# Nanobody variants against an HdeA/HdeB family protein

A tryptophan marks the largely helical site on this target, an HdeA/HdeB family protein, where aromatic and small side chains lie alongside charged ones. The structures and binding effects described here are plausible, but all are computed rather than measured.

Target sequence: MKLVIAICCTTMLVTCQEAAAATPALSAVDFSTMSCEQFWQRTPASDRGPFLFWLSGYFGHKKSSPVLDPASFTEKTKALADYCAKQPGDNVLSAAEKAFSD

Starting nanobody: QVQLVESGGGLVQAGGSLRLSCAASGFIASLDVMAWFRRAPGKEREFVAAIDLDDGITFYTDSVKGRFTISRDHAKNTVSLQMNSLRPEDTAVYYCAASYFMFFPRYEDFYAYWGQGTRVTVSA

This is the structural model for those sequences.
């Protein structure tokens, strides 16, 4: 295995590194402009949990309830996921309002 | 919708080994965690092990640490539980569980989907 292979590997590694370096900076998240598809398919899994808790608290505040009920939260999250799977183009904030307001 | 199907249960003598598998199907791209719970006769269901499907970090109840290993098969959407050095007190129905987020992996109420269970019997 000679210089030609080493040159190809080096060139491919540099190209891959440049593509990976294009990570966007974290910015404010506005759920009112986010679709179901963007939330479920384009949001990192590690962020979806915190976002679901935020949305649950946001709509729970309107019902004057500071209670986190794990079973209820889980059922509502499942309902949101099922709805969004069928309606990927719909707004996720509107869908979450329906799921978490009950 | 997500369906979970467990397999690999059976009868084994104390000190033996079994490997359980859980295959996930349906809307699985958004799953964040899979776990194993167990229910011994006359007892409440308890946490055994969980794995984060993104980074592979694992969690175990103390009584199984060093004996059980949870792992994922990146090619088949399958999570496995390798159970070594089995004891009679490991006798239970083992349930696979999954959720869209990892919060408190020991609490069953945070898991959205469940399998039907597979029976493991460990004879003395």
């Amino acid at each position: 295995m000679k210089l030609v292979i080493a040159i190809c590997c080096t060139t491919m590694l540099v190209t891959c590194q440049e593509a990976a370096a294009a990570t966007p900076a974290l910015s404010a998240v506005d759920f009112s402009t986010m679709s179901c598809e963007q939330f479920w398919q384009r949001t990192p899994a590690s962020d979806r949990g915190p976002f679901l808790f935020w949305l649950s608290g946001y709509f729970g505040h309107k019902k004057s309830s500071p209670v986190l009920d794990p079973a209820s939260f889980t059922e509502k999250t499942k309902a949101l996921a099922d709805y969004c799977a069928k309606q990927p183009g719909d707004n996720v904030l509107s869908a979450a309002e329906k799921a978490f307001s009950d | 919708q997500v369906q979970l199907v467990e397999s690999g249960g059976g009868l084994v003598q104390a000190g033996g080994s079994l490997r359980l598998s859980c295959a996930a199907s349906g809307f699985i791209a958004s799953l964040d965690v899979m776990a194993w719970f167990r229910r011994a006769p006359g007892k409440e269901r308890e946490f055994v092990a969980a794995i984060d499907l993104d980074d592979g970090i694992t969690f175990y109840t103390d009584s199984v640490k060093g004996r059980f290993t949870i792992s994922r098969d990146h090619a088949k959407n399958t999570v496995s539980l390798q159970m070594n050095s089995l004891r009679p007190e490991d006798t239970a129905v083992y349930y696979c569980a999954a959720s869209y987020f990892m919060f408190f992996p020991r609490y069953e109420d945070f898991y959205a989907y469940w399998g039907q269970g597979t029976r493991v019997t460990v004879s003395a």

Numbering runs sequentially along each chain, without an antibody scheme. In the starting design, the binder's Ser30 (CDR1) and Tyr100 (CDR3) meet that tryptophan, Trp40, while its Phe101, Phe103 and Phe110 gather around target Phe73. Each design makes one change to the current lead, initially this starting nanobody.

## 1. Tyr111Leu

Tyr111Leu, in CDR3, ranks level with the start. Both side chains only graze target Thr74, and binder Tyr100 picks up a contact with target Lys78. The ring appears dispensable, but the change is not kept.

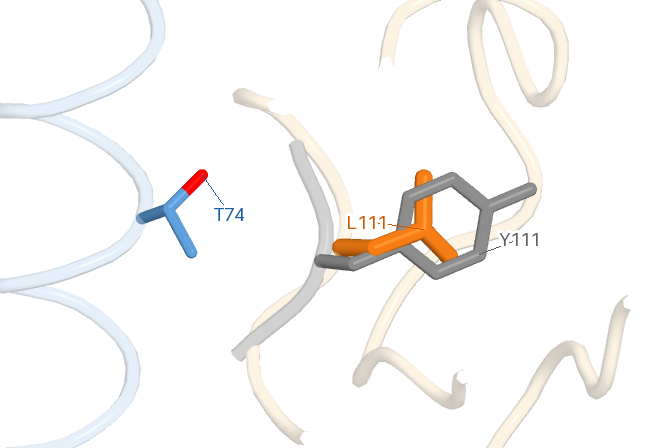
Tyr111Leu beside target Thr74, with the old side chain in gray, the new one in orange and the target in blue. Throughout, dashed lines are the polar contacts of just the one model drawn; the description keeps to bonds found in a majority of the models.

## 2. Asp109Met

Asp109Met, also in CDR3, scores below the current lead. Aspartate rests against target Pro70 and Ala71 and makes a backbone hydrogen bond to Thr74. Methionine cannot be placed reliably, so a preference for a short, polar residue is only an inference.

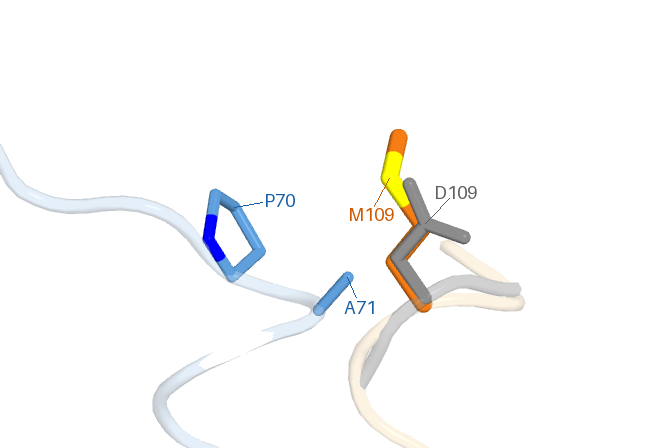
Asp109Met with target Pro70 and Ala71.

## 3. Tyr100Pro

The CDR3 change Tyr100Pro is predicted to be tolerated, leaving the lead as it is. Proline keeps the contact with target Trp40 and trades Ala81 for Thr77. Binder Phe101 and Ala112 reach target Thr74 and Lys78, respectively, but Ser30 loses its backbone hydrogen bond to target Arg48 and Phe103 leaves target Gly49. These shifts may cancel out.

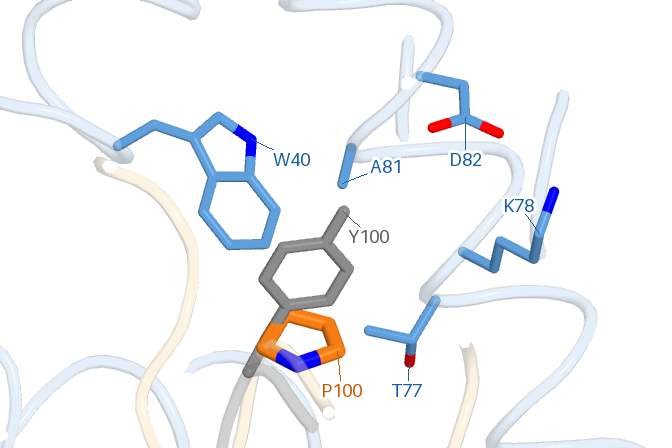
Tyr100Pro among target Trp40, Thr77 and Ala81.

## 4. Tyr111Gln

With Tyr111Gln, the design ranks worse. Tyrosine has little contact with target Thr74 to lose, and glutamine's placement is uncertain. Since leucine is tolerated, this position may need hydrophobic character to support CDR3.

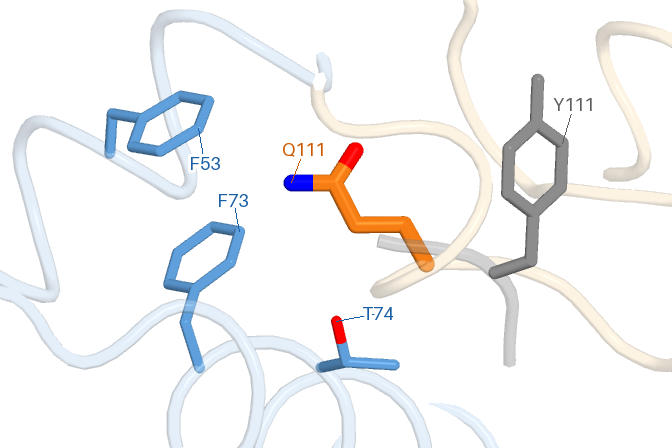
Tyr111Gln near target Phe53, Phe73 and Thr74.

## 5. Phe103Trp

Phe103Trp, in CDR3, scores about the same as the current lead and is not retained. The larger ring stays on target Phe53 but exchanges Gly49 and Phe73 for Pro50, while binder Phe101 loses target Thr77. Extra bulk seems to redistribute the packing without improving it.

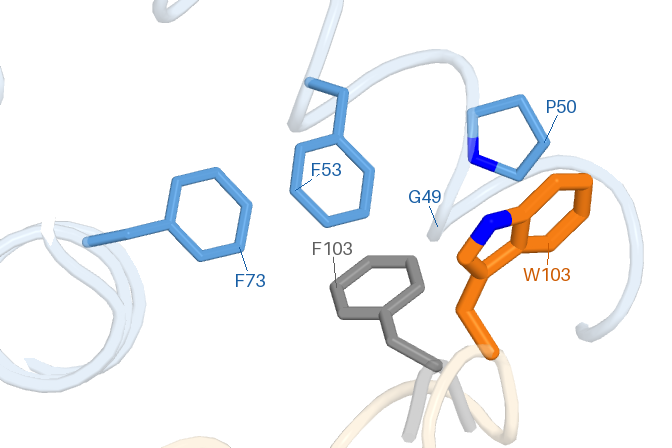
Phe103Trp with target Gly49, Pro50, Phe53 and Phe73.

## 6. Ala112Gln

Ala112Gln is predicted to be damaging. This CDR3 alanine lightly brushes target Thr74 and Lys78. A longer side chain may lack room, although the model gives glutamine no dependable position.

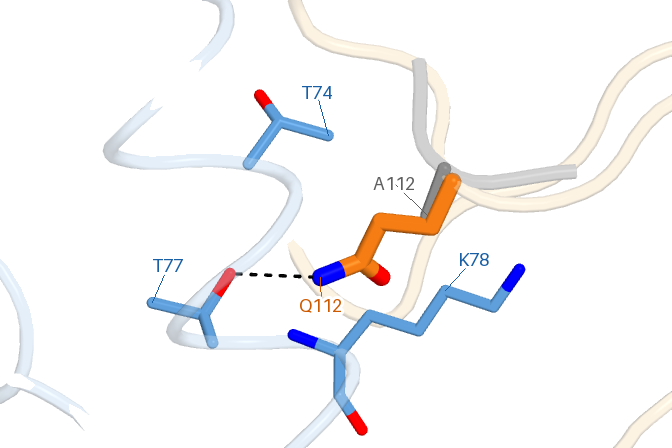
Ala112Gln beside target Thr74, Thr77 and Lys78.

## 7. Tyr100Leu

Tyr100Leu ranks better and becomes the current lead. Leucine preserves the contacts with target Trp40 and Ala81 and adds Thr77. Binder Phe27 gains target Gln41 and Ala81, and binder Ala112 gains target Lys78, though Phe103 slips off target Gly49. A branched aliphatic side chain seems to fit this patch, spanning residues that tyrosine and proline each cover only in part.

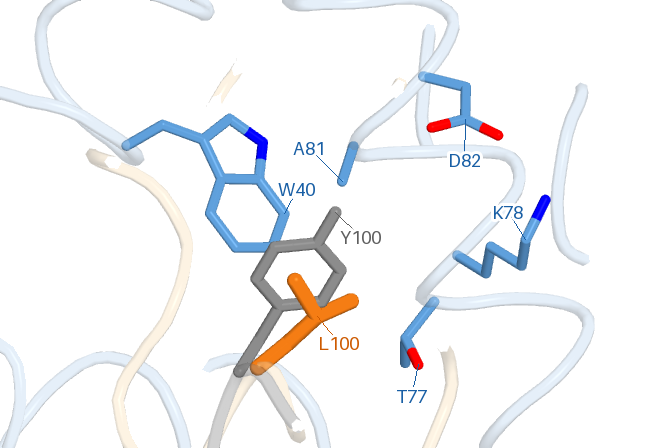
Tyr100Leu among target Trp40, Thr77 and Ala81.

## 8. Phe110Tyr

Phe110Tyr, in CDR3, scores above the current lead and is carried forward. Either ring lies against target Pro70 and Phe73, and the new contact is elsewhere, between binder Asp54 and target Ala45. A hydroxyl could suit a partly exposed position, but no new hydrogen bond to the target explains the gain.

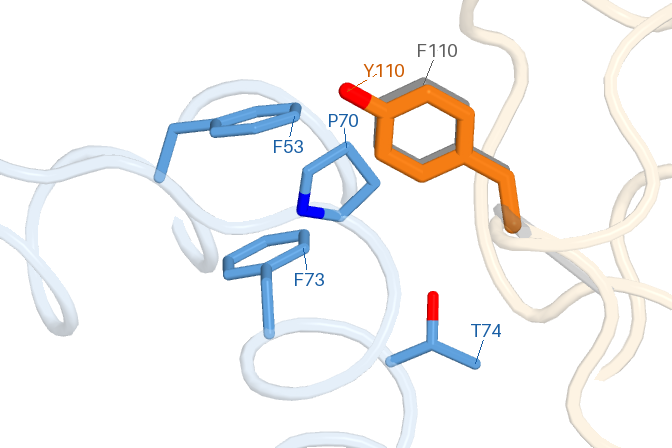
Phe110Tyr with target Phe53, Pro70, Phe73 and Thr74.

## 9. Ala29Gln

In CDR1, Ala29Gln leaves the ranking essentially unchanged and is set aside. Alanine's backbone hydrogen bond to target Arg48 gives way to glutamine packing against Gln41. Binder Phe27 loses that same Gln41, suggesting an even exchange, while binder Phe101 gains target Gly49.

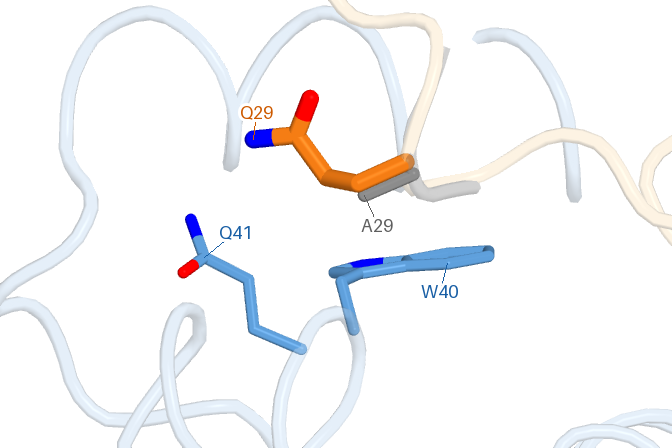
Ala29Gln beside target Trp40 and Gln41.

## 10. Ala112Trp

Ala112Trp scores far below the current lead. Alanine now sits against target Lys78, whereas tryptophan has no well-defined placement. Taken with the glutamine result, this suggests a tight space that suits a small residue.

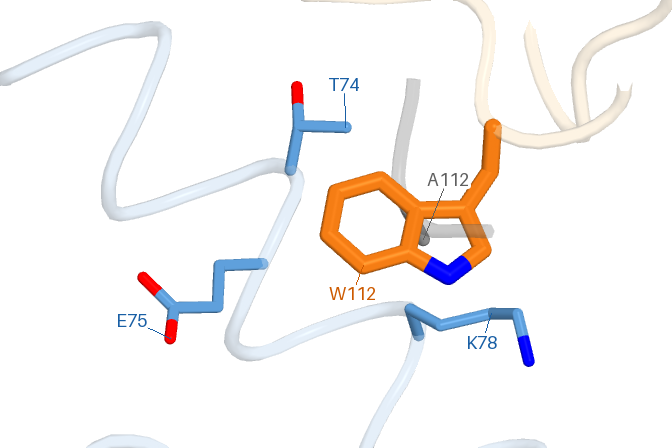
Ala112Trp near target Thr74, Glu75 and Lys78.

## 11. Phe101Ile

The CDR3 change Phe101Ile is predicted to be advantageous and joins the lead. Isoleucine keeps target Phe53 and Phe73 but gives up Thr77. Binder Phe103 now reaches target Gly49 and Pro50, and binder Phe104 reaches target Phe53. The smaller residue may let these neighboring rings settle, outweighing the contacts lost from binder Asp54 to target Ala45 and from Asp109 to target Ala71.

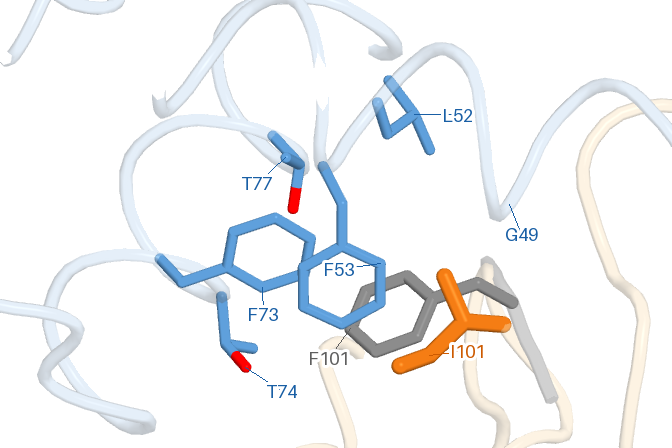
Phe101Ile among target Phe53, Phe73 and Thr77.

## 12. Asp32Gly

Asp32Gly, in CDR1, ranks worse. Both residues only skim target Ala45, but nearby contacts shift. Binder Phe27 loses target Trp40, Ala81 and Ala85, while binder Ile28 meets target Trp40 and Cys84 and forms a backbone hydrogen bond to Gln41. Glycine's flexibility may allow a less favorable loop arrangement.

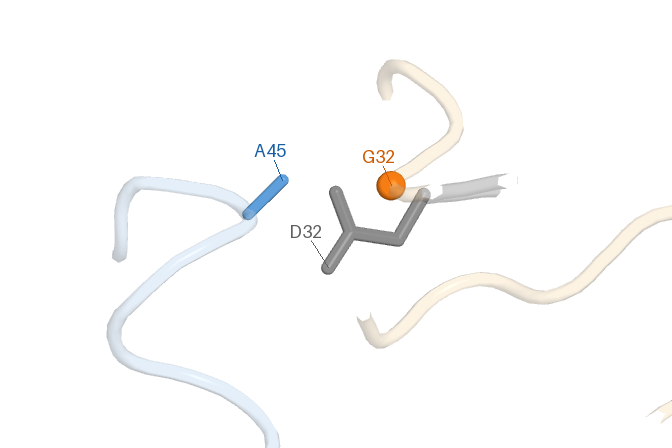
Asp32Gly beside target Ala45.

## 13. Leu31Phe

Leu31Phe is predicted to be severely damaging. This CDR1 leucine makes only glancing contact with target Arg48, and phenylalanine cannot be positioned with confidence. The contacts do not explain so large a drop; the ring may disturb the loop's own packing.

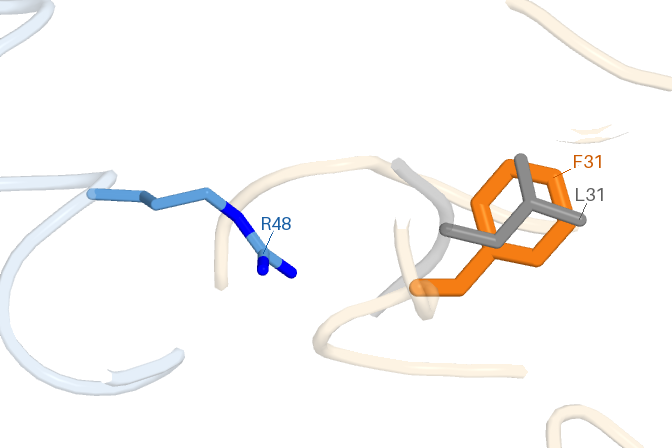
Leu31Phe near target Arg48.

## 14. Tyr113Met

Tyr113Met, in CDR3, ranks far worse. Tyrosine lies along target Lys78 and hydrogen-bonds to Asp82. Methionine's position is unresolved, but it offers neither a flat ring for the lysine's hydrocarbon stem nor a hydroxyl for the carboxylate, which plausibly accounts for the loss.

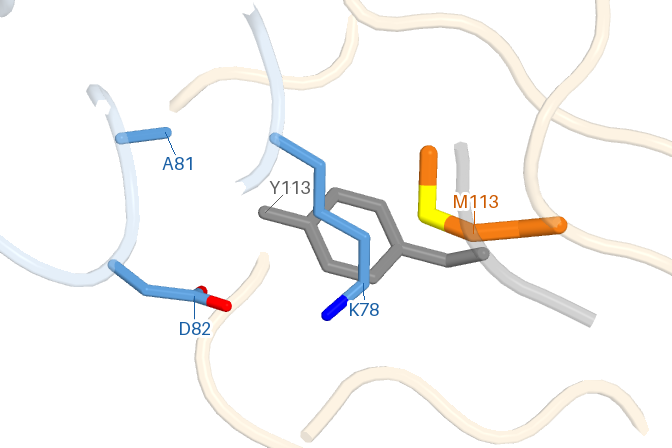
Tyr113Met with target Lys78, Ala81 and Asp82.

## 15. Phe27Met

The design with Phe27Met, in CDR1, scores far below the current lead. Methionine retains target Ala81 and Ala85 and adds Asp82, but loses Trp40 and Gln41. Binder Phe103 also leaves target Gly49. A new salt bridge from binder Asp32 to target Arg48 apparently does not compensate.

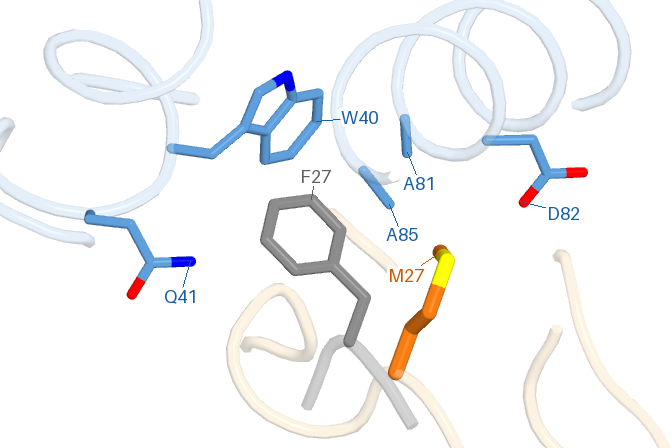
Phe27Met among target Trp40, Gln41, Ala81, Asp82 and Ala85.

## 16. Asp32Ala

Asp32Ala scores above the current lead and is kept. Contact with target Ala45 remains marginal, but binder Ser30 regains its backbone hydrogen bond to target Arg48. Glycine also removes the charge yet ranks worse, so alanine may help by shedding the carboxylate while still restraining the backbone.

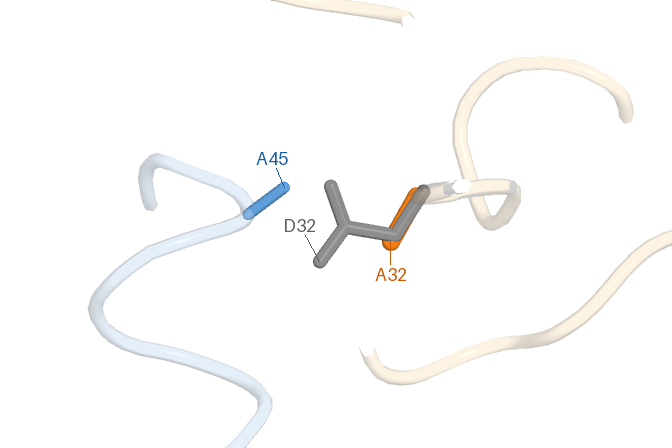
Asp32Ala beside target Ala45.

## 17. Val33Ala

Val33Ala is predicted to be tolerated, and the lead stays unchanged. Neither residue at this CDR1 position makes lasting contact with the target, consistent with a neutral result.

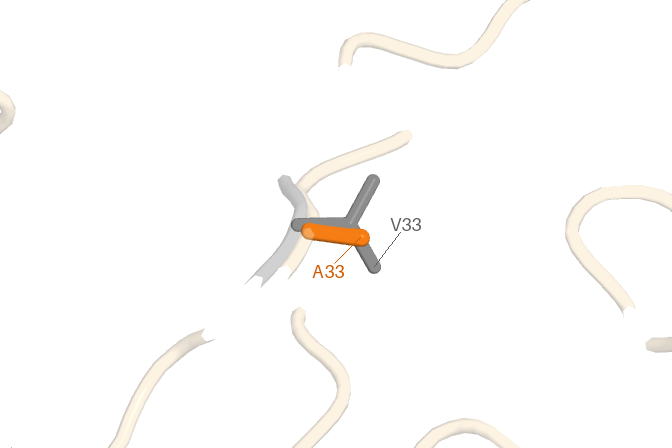
Val33Ala, with no target residue close enough to draw.

## 18. Phe27Pro

Phe27Pro ranks alongside the current lead and is not adopted. Proline keeps target Ala85 but loses Trp40, Gln41 and Ala81, and binder Gln1 loses its backbone hydrogen bond to target Asp82. Lost ring contacts alone therefore do not explain methionine's large drop. Proline's rigidity may compensate, though this design also carries Ala32, which the methionine design lacks.

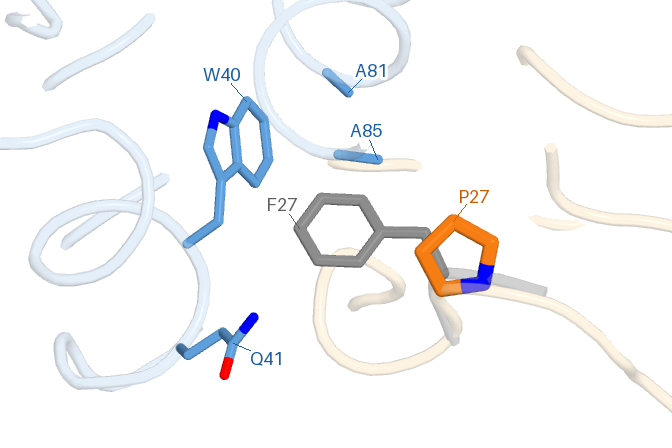
Phe27Pro with target Trp40, Gln41, Ala81 and Ala85.

## The final design and what the target wants

The best design overall is design 16, which combines Asp32Ala, Tyr100Leu, Phe101Ile and Phe110Tyr. It ranks far better than the start, and its interface is predicted with confidence.

Final nanobody: QVQLVESGGGLVQAGGSLRLSCAASGFIASLAVMAWFRRAPGKEREFVAAIDLDDGITFYTDSVKGRFTISRDHAKNTVSLQMNSLRPEDTAVYYCAASLIMFFPRYEDYYAYWGQGTRVTVSA

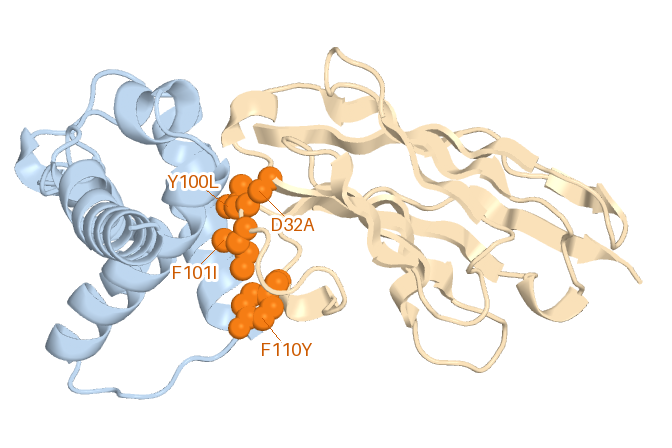
The final complex, with the target in pale blue, the binder in pale orange and side chains that differ from the start as orange spheres.

The predictions favor a hydrophobic CDR3 with branched aliphatic residues beside aromatic ones. Binder Leu100 covers target Trp40, Thr77 and Ala81, while Ile101 meets target Phe53 and Phe73. The binder's Phe103, Phe104 and Tyr110 also gather on Phe53, with Tyr110 extending to target Pro70 and Phe73.

Toward the more polar part of the site, they favor binder Asp109, with its backbone hydrogen bond to target Thr74, a small residue at 112 against target Lys78, and Tyr113 hydrogen-bonded to target Asp82. The framework's Gln1 also engages Asp82. In CDR1, the preferred arrangement has Phe27 and Ser30 against target Trp40, backbone hydrogen bonds from Ala29 and Ser30 to target Arg48, and alanine at 32.

In the binder, the predictions argue against bulk at 112, methionine at 27, 109 or 113, phenylalanine at 31, glycine at 32 and glutamine at 111. Positions 31, 32 and 111 hardly meet the target, so residues that may shape the loops deserve as much care as those in direct contact.